Side-chain replacements in a minibinder against a Vibrio head decoration protein

The binder covers a mostly acidic surface of the Vibrio head decoration protein, where loops bearing aspartates and small hydrophobic patches lie beside a helical segment rich in charged residues. All structures and binding effects described here are computed estimates, which experiments would have to confirm.

Target sequence: MPEVFNQPGRVSAHLISEMKGVSKDNIVLTGGNFVSGEVLGLSADGTKYVKLDLDDAALFGAEAKAVLFGDVDATAADKNGLAHTRVCAVRADKLVWPDGITDPRKAEFIAELVALNVIPR

Starting binder, a helical design of 71 residues: SELQALLRIIEKLIDRAPESSRKVLRFLFKRLKRLVRRAERAEEEDDEETERRRERVFKFAERLLELIKAA

Modelled complex:
């Protein structure tokens, strides 16, 4: 990849457009009804986004991998959606967590989002 | 260390798994490596959470081993 990278460069303009356009972070959701701002995990093969699993030893769903943009009901069938998967800032108070989450568990998920450069503020 | 030996054993078992399942198993193995790193860091820092992080590693590893066995 060239140093000048075509990551759009107009780098700041492209980043702003991607955030506003919600165009490039298409994902597949499965296994439930999802709401905007929900923190998402990944399926076992990494191809679909799923409900976070609070069991921290679960084989899948136990790491935070994205934040959903928009409501998506994938209860009956898999659905396409849009999500923040990298390089963005999100309002921490708009994040949606599973019922029963503890503060230490939430901090682990937030650290995982930060590692993706999805920064809750 | 014990946790590093566990990683080596599981990695070898994944290498011998059927080709059709290796991609998924290697994806899960990356998660196991992260859990081990976190447990080792907690141990190095004498963190109160060390036992819980180690338990998480062994639980995850057991589940992964069952998946490998079924593959």
């Amino acid at each position: 990849m060239p140093e000048v990278f075509n990551q759009p460069g107009r780098v700041s303009a492209h980043l702003i457009s991607e955030m506003k356009g919600v165009s490039k972070d298409n994902i597949v959701l499965t296994g439930g009804n999802f709401v905007s701002g929900e923190v998402l995990g990944l399926s076992a093969d990494g191809t679909k986004y799923v409900k976070l699993d609070l069991d921290d030893a679960a084989l899948f769903g136990a790491e935070a991998k994205a934040v959903l943009f928009g409501d998506v009901d994938a209860t009956a069938a898999d659905k396409n959606g849009l999500a923040h998967t990298r390089v963005c800032a999100v309002r921490a108070d708009k994040l949606v967590w599973p019922d029963g989450i503890t503060d230490p568990r939430k901090a682990e998920f937030i650290a995982e989002l930060v590692a993706l450069n999805v920064i809750p503020r | 260390s014990e946790l590093q030996a566990l990683l080596r054993i599981i990695e070898k078992l994944i290498d011998r798994a059927p080709e059709s399942s290796r991609k998924v198993l290697r994806f899960l193995f990356k998660r196991l490596k992260r859990l081990v790193r976190r447990a080792e860091r907690a141990e190095e820092e004498d963190d109160e959470e060390t036992e819980r992080r180690r338990e998480r590693v062994f639980k995850f590893a057991e589940r992964l081993l069952e998946l490998i066995k079924a593959a």

At the outset, binder helix 2 runs from target Ala44 past Glu63 to Glu112, while helix 3 lies along the target loop from Asp55 to Leu59 and reaches Glu108. Each round makes replacements in the parent sequence, meaning the best binder so far.

1. Carrying leucine 3 to phenylalanine, serine 21 to alanine and arginine 63 to lysine, the binder is predicted to be weaker than the parent sequence. No reliable bound structure emerges. Binder positions 3 and 21, in helices 1 and 2, have no lasting target contact in the parent. Binder Arg63, in helix 3, forms a salt bridge with target Asp55, hydrogen-bonds to the Ala57 backbone and lies against Leu59. Lysine keeps the charge with less reach, but the loss cannot be assigned to any one replacement.

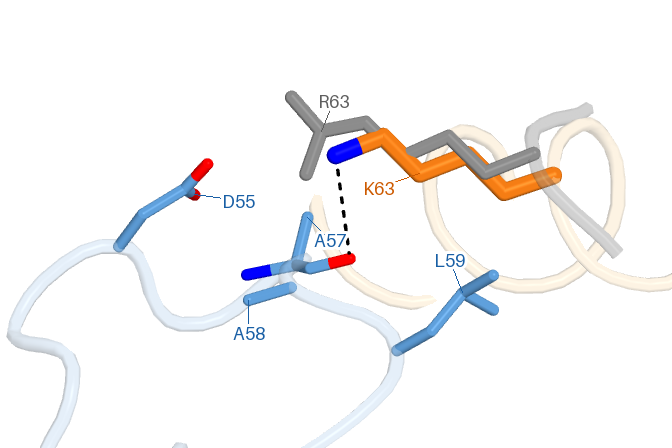
Arginine 63 to lysine near target Asp55, Ala57 and Leu59, with the old side chain gray, the new one orange and target residues blue. Here and below, any dashes link polar atoms that lie close in one sampled model; the description keeps to bonds found in a majority of the models.

2. Phenylalanine 27 to histidine with arginine 31 to tyrosine is expected to weaken the complex greatly. The variant cannot be placed on the target with confidence. In the parent, binder Phe27 rests on target Ala44 and Gly46, while binder Arg31 hydrogen-bonds to the backbone of target Asp56 and meets Ala62 and Glu63. Both helix 2 contact sites change together, so their effects cannot be separated.

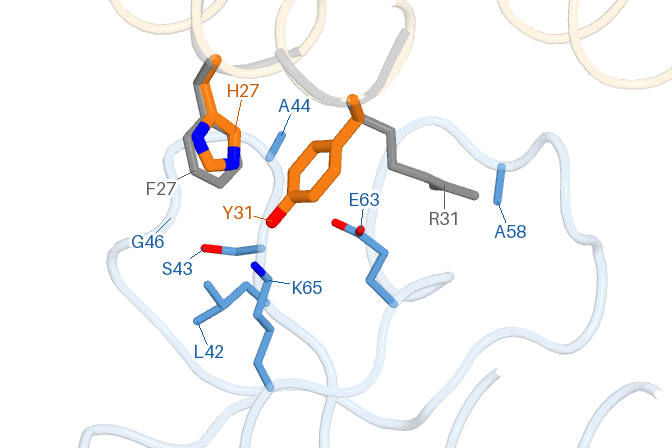
Arginine 31 to tyrosine and phenylalanine 27 to histidine, overlaid on the parent pose near target Ala44, Gly46 and Glu63.

3. Under arginine 34 to serine and phenylalanine 60 to valine, predicted affinity rises sharply, and the variant becomes the parent sequence. Binder Ser34, in helix 2, gives up a salt bridge to target Glu63 but also escapes the like charge of Lys65. In helix 3, binder Phe60 spans target Ala57, Ala58 and Leu59, whereas Val60 touches only Ala57. New contacts join binder Leu28 to target Ala44, binder Arg31 to target Leu59 and binder Arg38 to target Glu112. The smaller valine may let helix 2 settle closer.

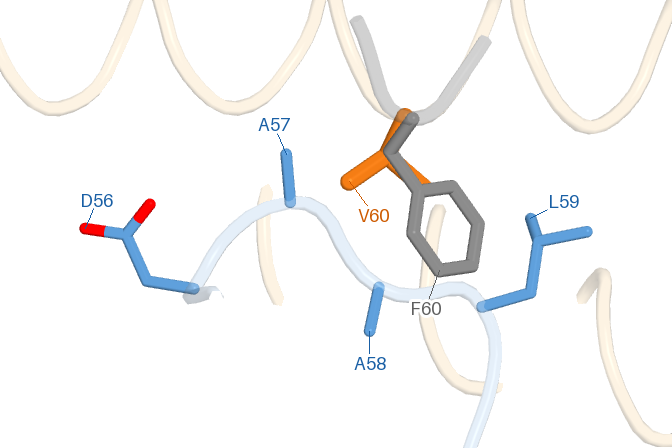
Phenylalanine 60 to valine beside target Ala57, Ala58 and Leu59.

4. With arginine 31 to histidine, arginine 38 to methionine and arginine 63 to lysine, the binder is predicted to bind less tightly than its parent. Binder His31 still reaches target Leu59 and Glu63, but trades the salt bridge for a hydrogen bond and loses the backbone bonds to Asp56 and Ala58. Binder Met38, in helix 2, abandons target Glu63 and Glu112, and binder Lys63 no longer pairs with target Asp55. The combined loss of charge pairing on an acidic surface is a plausible cause.

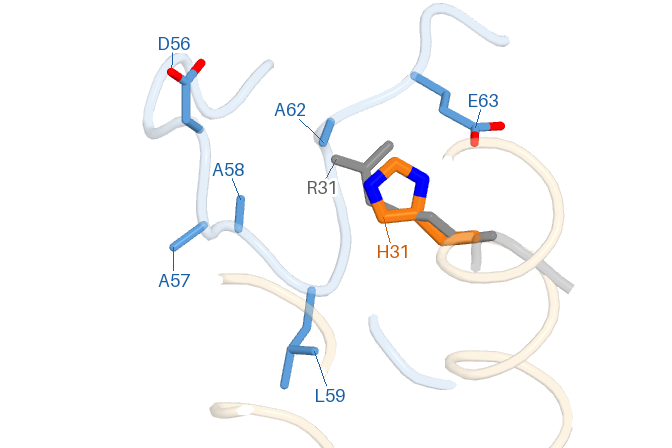
Arginine 31 to histidine near target Asp56, Ala58, Leu59 and Glu63.

5. Phenylalanine 27 to isoleucine, leucine 28 to alanine, arginine 31 to alanine and lysine 59 to proline together are expected to leave a much weaker complex. No dependable pose is found. The helix 2 replacements shrink binder side chains that cover target Ala44, Leu59 and Glu63. Binder Lys59 rests on target Ala57 from within helix 3, where proline, lacking a backbone NH, could also distort the fold.

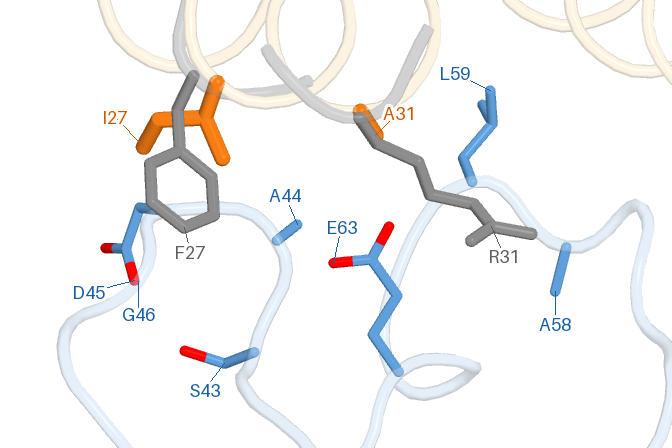
Arginine 31 to alanine and phenylalanine 27 to isoleucine, overlaid on the parent pose near target Ala44, Leu59 and Glu63.

6. Under serine 34 to arginine and arginine 63 to lysine, modelled affinity holds about steady, and the parent sequence is retained. Binder Arg34 regains its salt bridge to target Glu63, along with its closeness to Lys65. Binder Lys63 here preserves the bonds to target Asp55 and the Ala57 backbone. The replacements may offset each other, but the result suggests that the gain in round 3 owes more to valine than to serine.

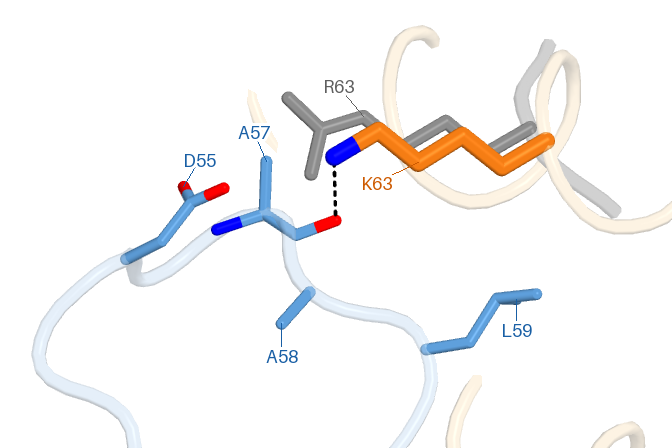
Arginine 63 to lysine beside target Asp55, Ala57 and Leu59.

7. Carrying arginine 31 to aspartate and leucine 64 to valine, the binder is modelled as far weaker than the parent sequence. Its position on the target is uncertain. Binder Leu64, in helix 3, only grazes target Leu59, whereas binder Arg31 bonds to the target loop backbone and Glu63. Aspartate would bring a negative charge toward that glutamate, making repulsion a likely, though unisolated, explanation.

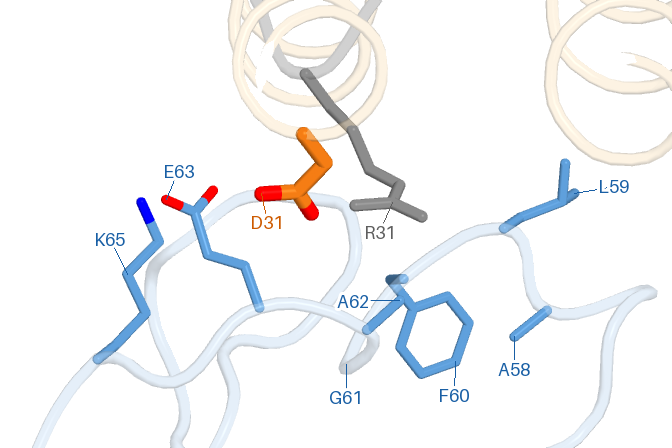
Arginine 31 to aspartate near target Ala58, Leu59 and Glu63.

8. Phenylalanine 27 to histidine, leucine 28 to alanine and serine 34 to arginine are expected to strengthen the complex, and all pass into the parent sequence. Binder His27 covers less of the target loop from Leu42 to Gly46 than phenylalanine does, but hydrogen-bonds to the Ala44 backbone. Binder Ala28 keeps contact with target Leu59, and binder Arg34 pairs with target Glu63. Target Phe60 now meets binder Val24, His27 and Ala28, suggesting that the smaller side chains make room for its ring. Histidine 27 and alanine 28 also appear in rounds 2 and 5, respectively, so their value seems to depend on context.

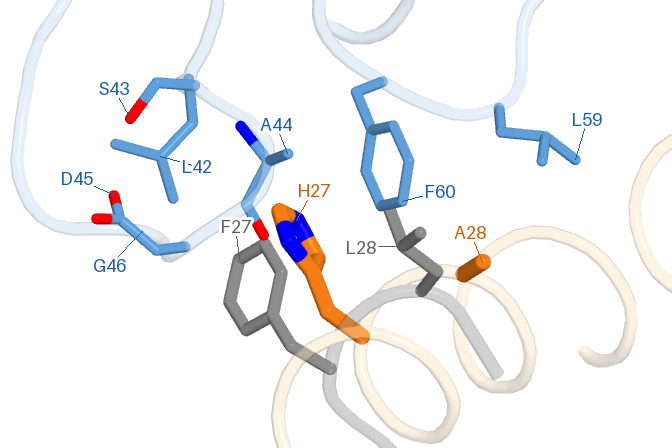
Phenylalanine 27 to histidine and leucine 28 to alanine beside target Ala44, Leu59 and Phe60.

9. Under arginine 31 to tyrosine, arginine 38 to tyrosine, glutamate 49 to aspartate and arginine 52 to tyrosine, predicted affinity goes up, giving a new parent sequence. Binder Tyr31 lies against target Ala62 and Glu63, giving up arginine's polar bonds but also its proximity to target Arg105. Binder Tyr38 rests on target Glu108 and Glu112, with a hydrogen bond to Glu112 in place of a salt bridge. Binder positions 49, in a loop, and 52, in helix 3, previously make no lasting contact; both now reach target Pro104, and Tyr52 hydrogen-bonds to target Asp56. Tyrosine offers a broad ring and a donor for carboxylates, and the wider interface plausibly explains the joint gain.

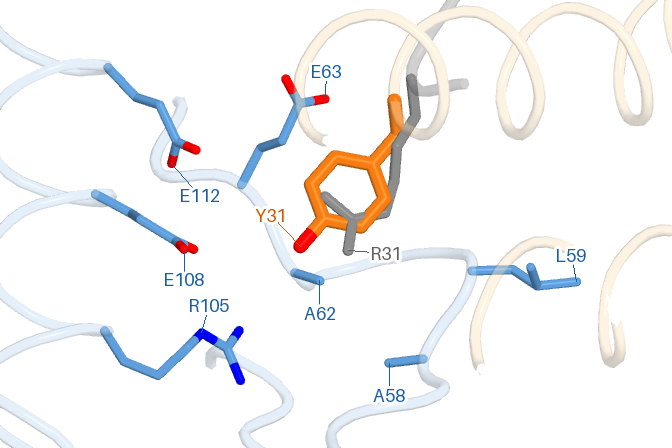
Arginine 31 to tyrosine near target Ala62, Glu63 and Arg105.

10. With aspartate 49 to glutamate, arginine 53 to histidine, arginine 56 to isoleucine and lysine 59 to leucine, the binder is predicted to be much weaker than its parent. No trustworthy complex results. In the parent, binder Asp49 touches target Pro104, binder Arg53 and Arg56 pair with target Glu108, and binder Arg56 and Lys59 pair with target Asp56. Stripping these positive charges from helix 3 likely leaves the acidic patch without partners.

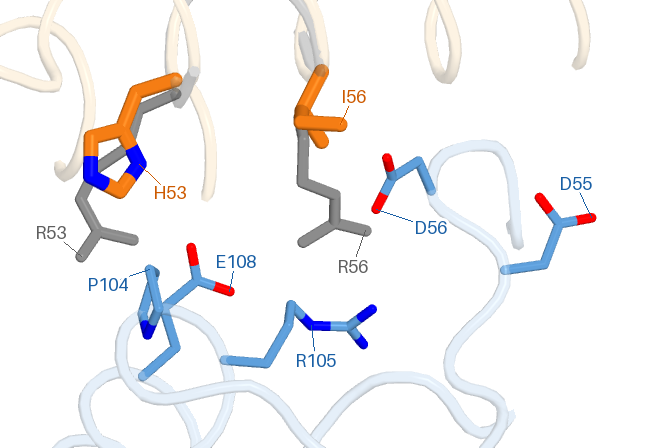
Arginine 56 to isoleucine and arginine 53 to histidine, overlaid on the parent pose near target Asp56, Pro104 and Glu108.

11. Alanine 28 to glycine with arginine 56 to lysine is expected to weaken the complex. Binder Gly28 lacks the methyl group that meets target Leu59 and Phe60, and glycine also tends to destabilize helices. Binder Lys56 keeps the salt bridge to target Glu108 but loses Asp56, suggesting that arginine's broader charged group is needed to span both. Binder Tyr38 also loses its hydrogen bond to target Glu112.

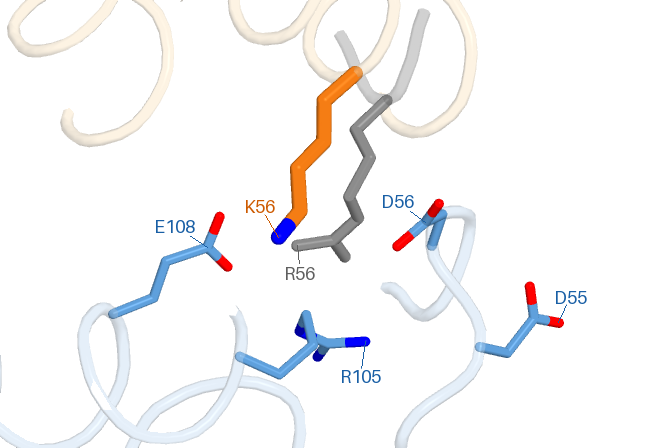
Arginine 56 to lysine near target Asp56, Arg105 and Glu108.

12. Under tyrosine 31 to arginine, lysine 59 to arginine, leucine 64 to phenylalanine and leucine 67 to proline, computed affinity falls steeply. Binder Arg31 recovers its earlier polar bonds, again near target Arg105. Binder Arg59 keeps the salt bridge to target Asp56, and binder Phe64 gains contact with target Leu59. However, binder Pro67 loses leucine's hold on target Leu59 and Phe60, and binder His27 loses its packing against target Ala44 and Phe60. Proline may unsettle the end of helix 3 and loosen this hydrophobic region.

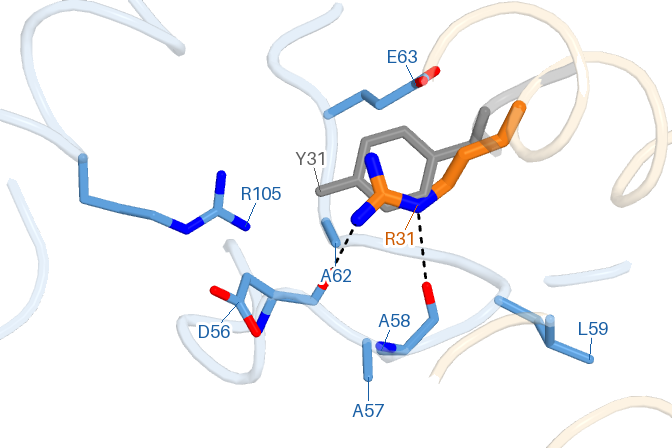
Tyrosine 31 to arginine near target Asp56, Ala58, Glu63 and Arg105.

13. Carrying valine 60 to isoleucine, arginine 63 to lysine and leucine 64 to glutamine, the binder is modelled as weaker than the parent sequence. Binder Ile60 adds contact with target Leu59, which binder Gln64, like the leucine before it, only brushes. Binder Lys63 loses the salt bridge to target Asp55, and binder Tyr52 and Arg56 lose hydrogen bonds to target Asp56. The extra packing apparently does not make up for these polar losses.

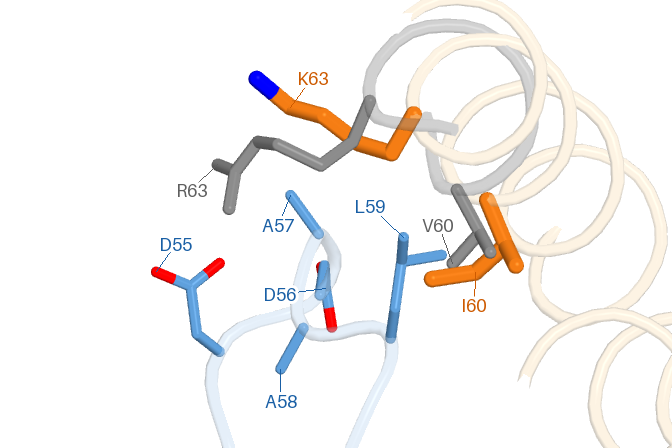
Valine 60 to isoleucine and arginine 63 to lysine along target Asp55 to Leu59.

14. Alanine 28 to glutamine, tyrosine 52 to tryptophan and lysine 59 to alanine are expected to weaken the complex severely. The binder finds no well-defined position. Its Gln28 would bring a long polar group toward target Leu59 and Phe60. Binder Trp52 lacks the hydroxyl that bonds to target Asp56, and binder Ala59 cannot form a salt bridge with that aspartate. Any of these could contribute.

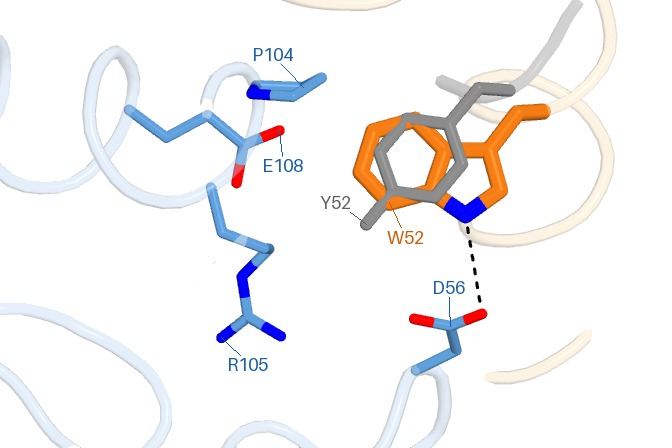
Tyrosine 52 to tryptophan near target Asp56 and Pro104.

15. Under tyrosine 31 to phenylalanine, arginine 34 to leucine, arginine 56 to lysine and arginine 63 to alanine, predicted affinity drops sharply. The bound arrangement is unresolved. Binder Phe31 lacks a hydroxyl near target Glu63, binder Leu34 and Ala63 cannot pair with target Glu63 and Asp55, and binder Lys56 may again miss target Asp56. Cumulative loss of polar partners is a reasonable explanation.

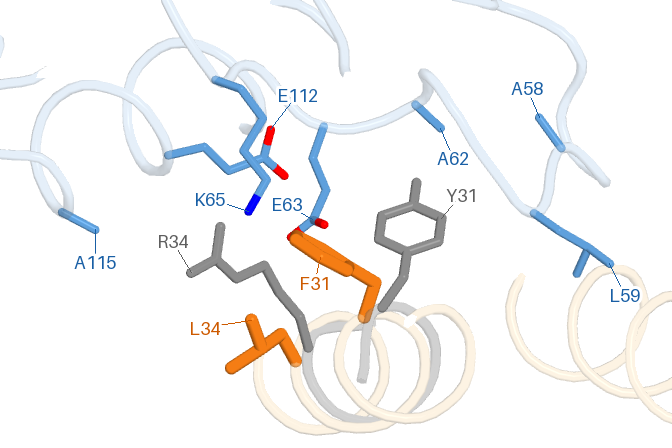
Tyrosine 31 to phenylalanine and arginine 34 to leucine, overlaid on the parent pose near target Ala62, Glu63 and Glu112.

16. With valine 24 to glutamate, arginine 34 to glutamate and leucine 67 to phenylalanine, the binder is predicted to bind less well than its parent. Binder Glu24, in helix 2, still meets target Ala44 and Phe60, and binder Phe67 still meets target Leu59 and Phe60. Binder Glu34 exchanges a salt bridge for like charges at target Glu63 and Glu112, while nearby binder Tyr38 loses its hydrogen bond to Glu112. Charge reversal is the most evident liability.

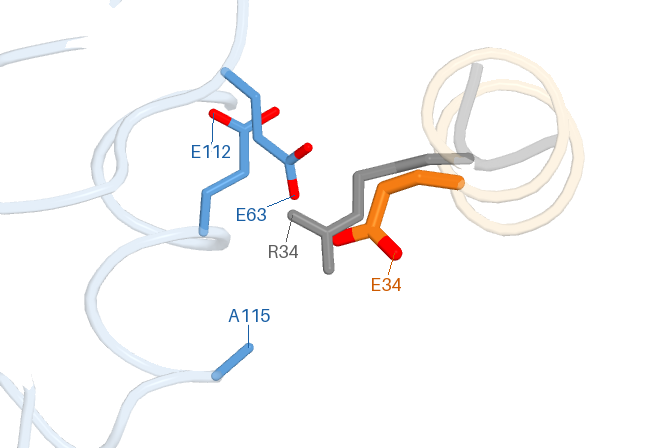
Arginine 34 to glutamate near target Glu63 and Glu112.

17. Alanine 28 to valine with arginine 63 to tryptophan is expected to give a far weaker complex. No credible pose is obtained. Binder Val28 adds branching close to target Leu59 and Phe60, while binder Trp63 substitutes a bulky neutral ring for the partner of target Asp55. Poor fit and the lost salt bridge may both matter.

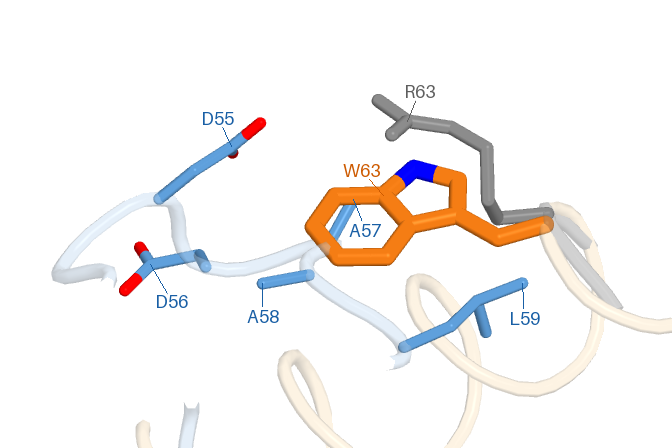
Arginine 63 to tryptophan, overlaid on the parent pose near target Asp55, Ala57 and Leu59.

The best design is that of round 9, which has a confidently modelled interface and is predicted to bind far more strongly than the start. It carries His27, Ala28, Tyr31, Tyr38, Asp49, Tyr52 and Val60, with the original Arg34 restored.

Final binder: SELQALLRIIEKLIDRAPESSRKVLRHAFKYLKRLVRYAERAEEEDDEDTEYRRERVFKVAERLLELIKAA

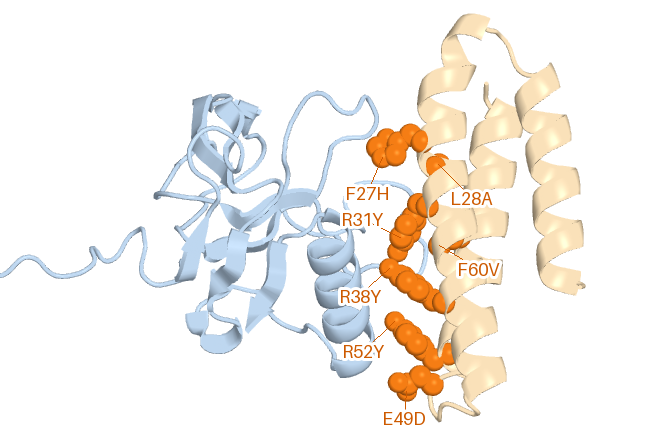
The final complex, with the target pale blue, the binder pale orange and side chains that differ from the start as orange spheres.

The predictions favor a compact, mostly hydrophobic fit against target Ala44, Ala57, Leu59 and Phe60, supplied by binder Val24, Ala28, Val60 and Leu67, with His27 adding a backbone hydrogen bond. For target Asp55, Asp56, Glu63 and Glu108, they favor arginine at binder positions 34, 53, 56 and 63 and lysine at 59. Tyrosines at binder positions 31, 38 and 52, together with Asp49, extend coverage over target Glu63, Glu112 and Pro104. Because replacements are made in groups, these preferences are inferences that depend on the surrounding sequence. The predictions argue against acidic residues at binder positions 31 and 34, glycine or enlargement of the alanine at 28, a return to phenylalanine at 60, proline in helix 3, and removal of the positive charges that face the target's acidic residues.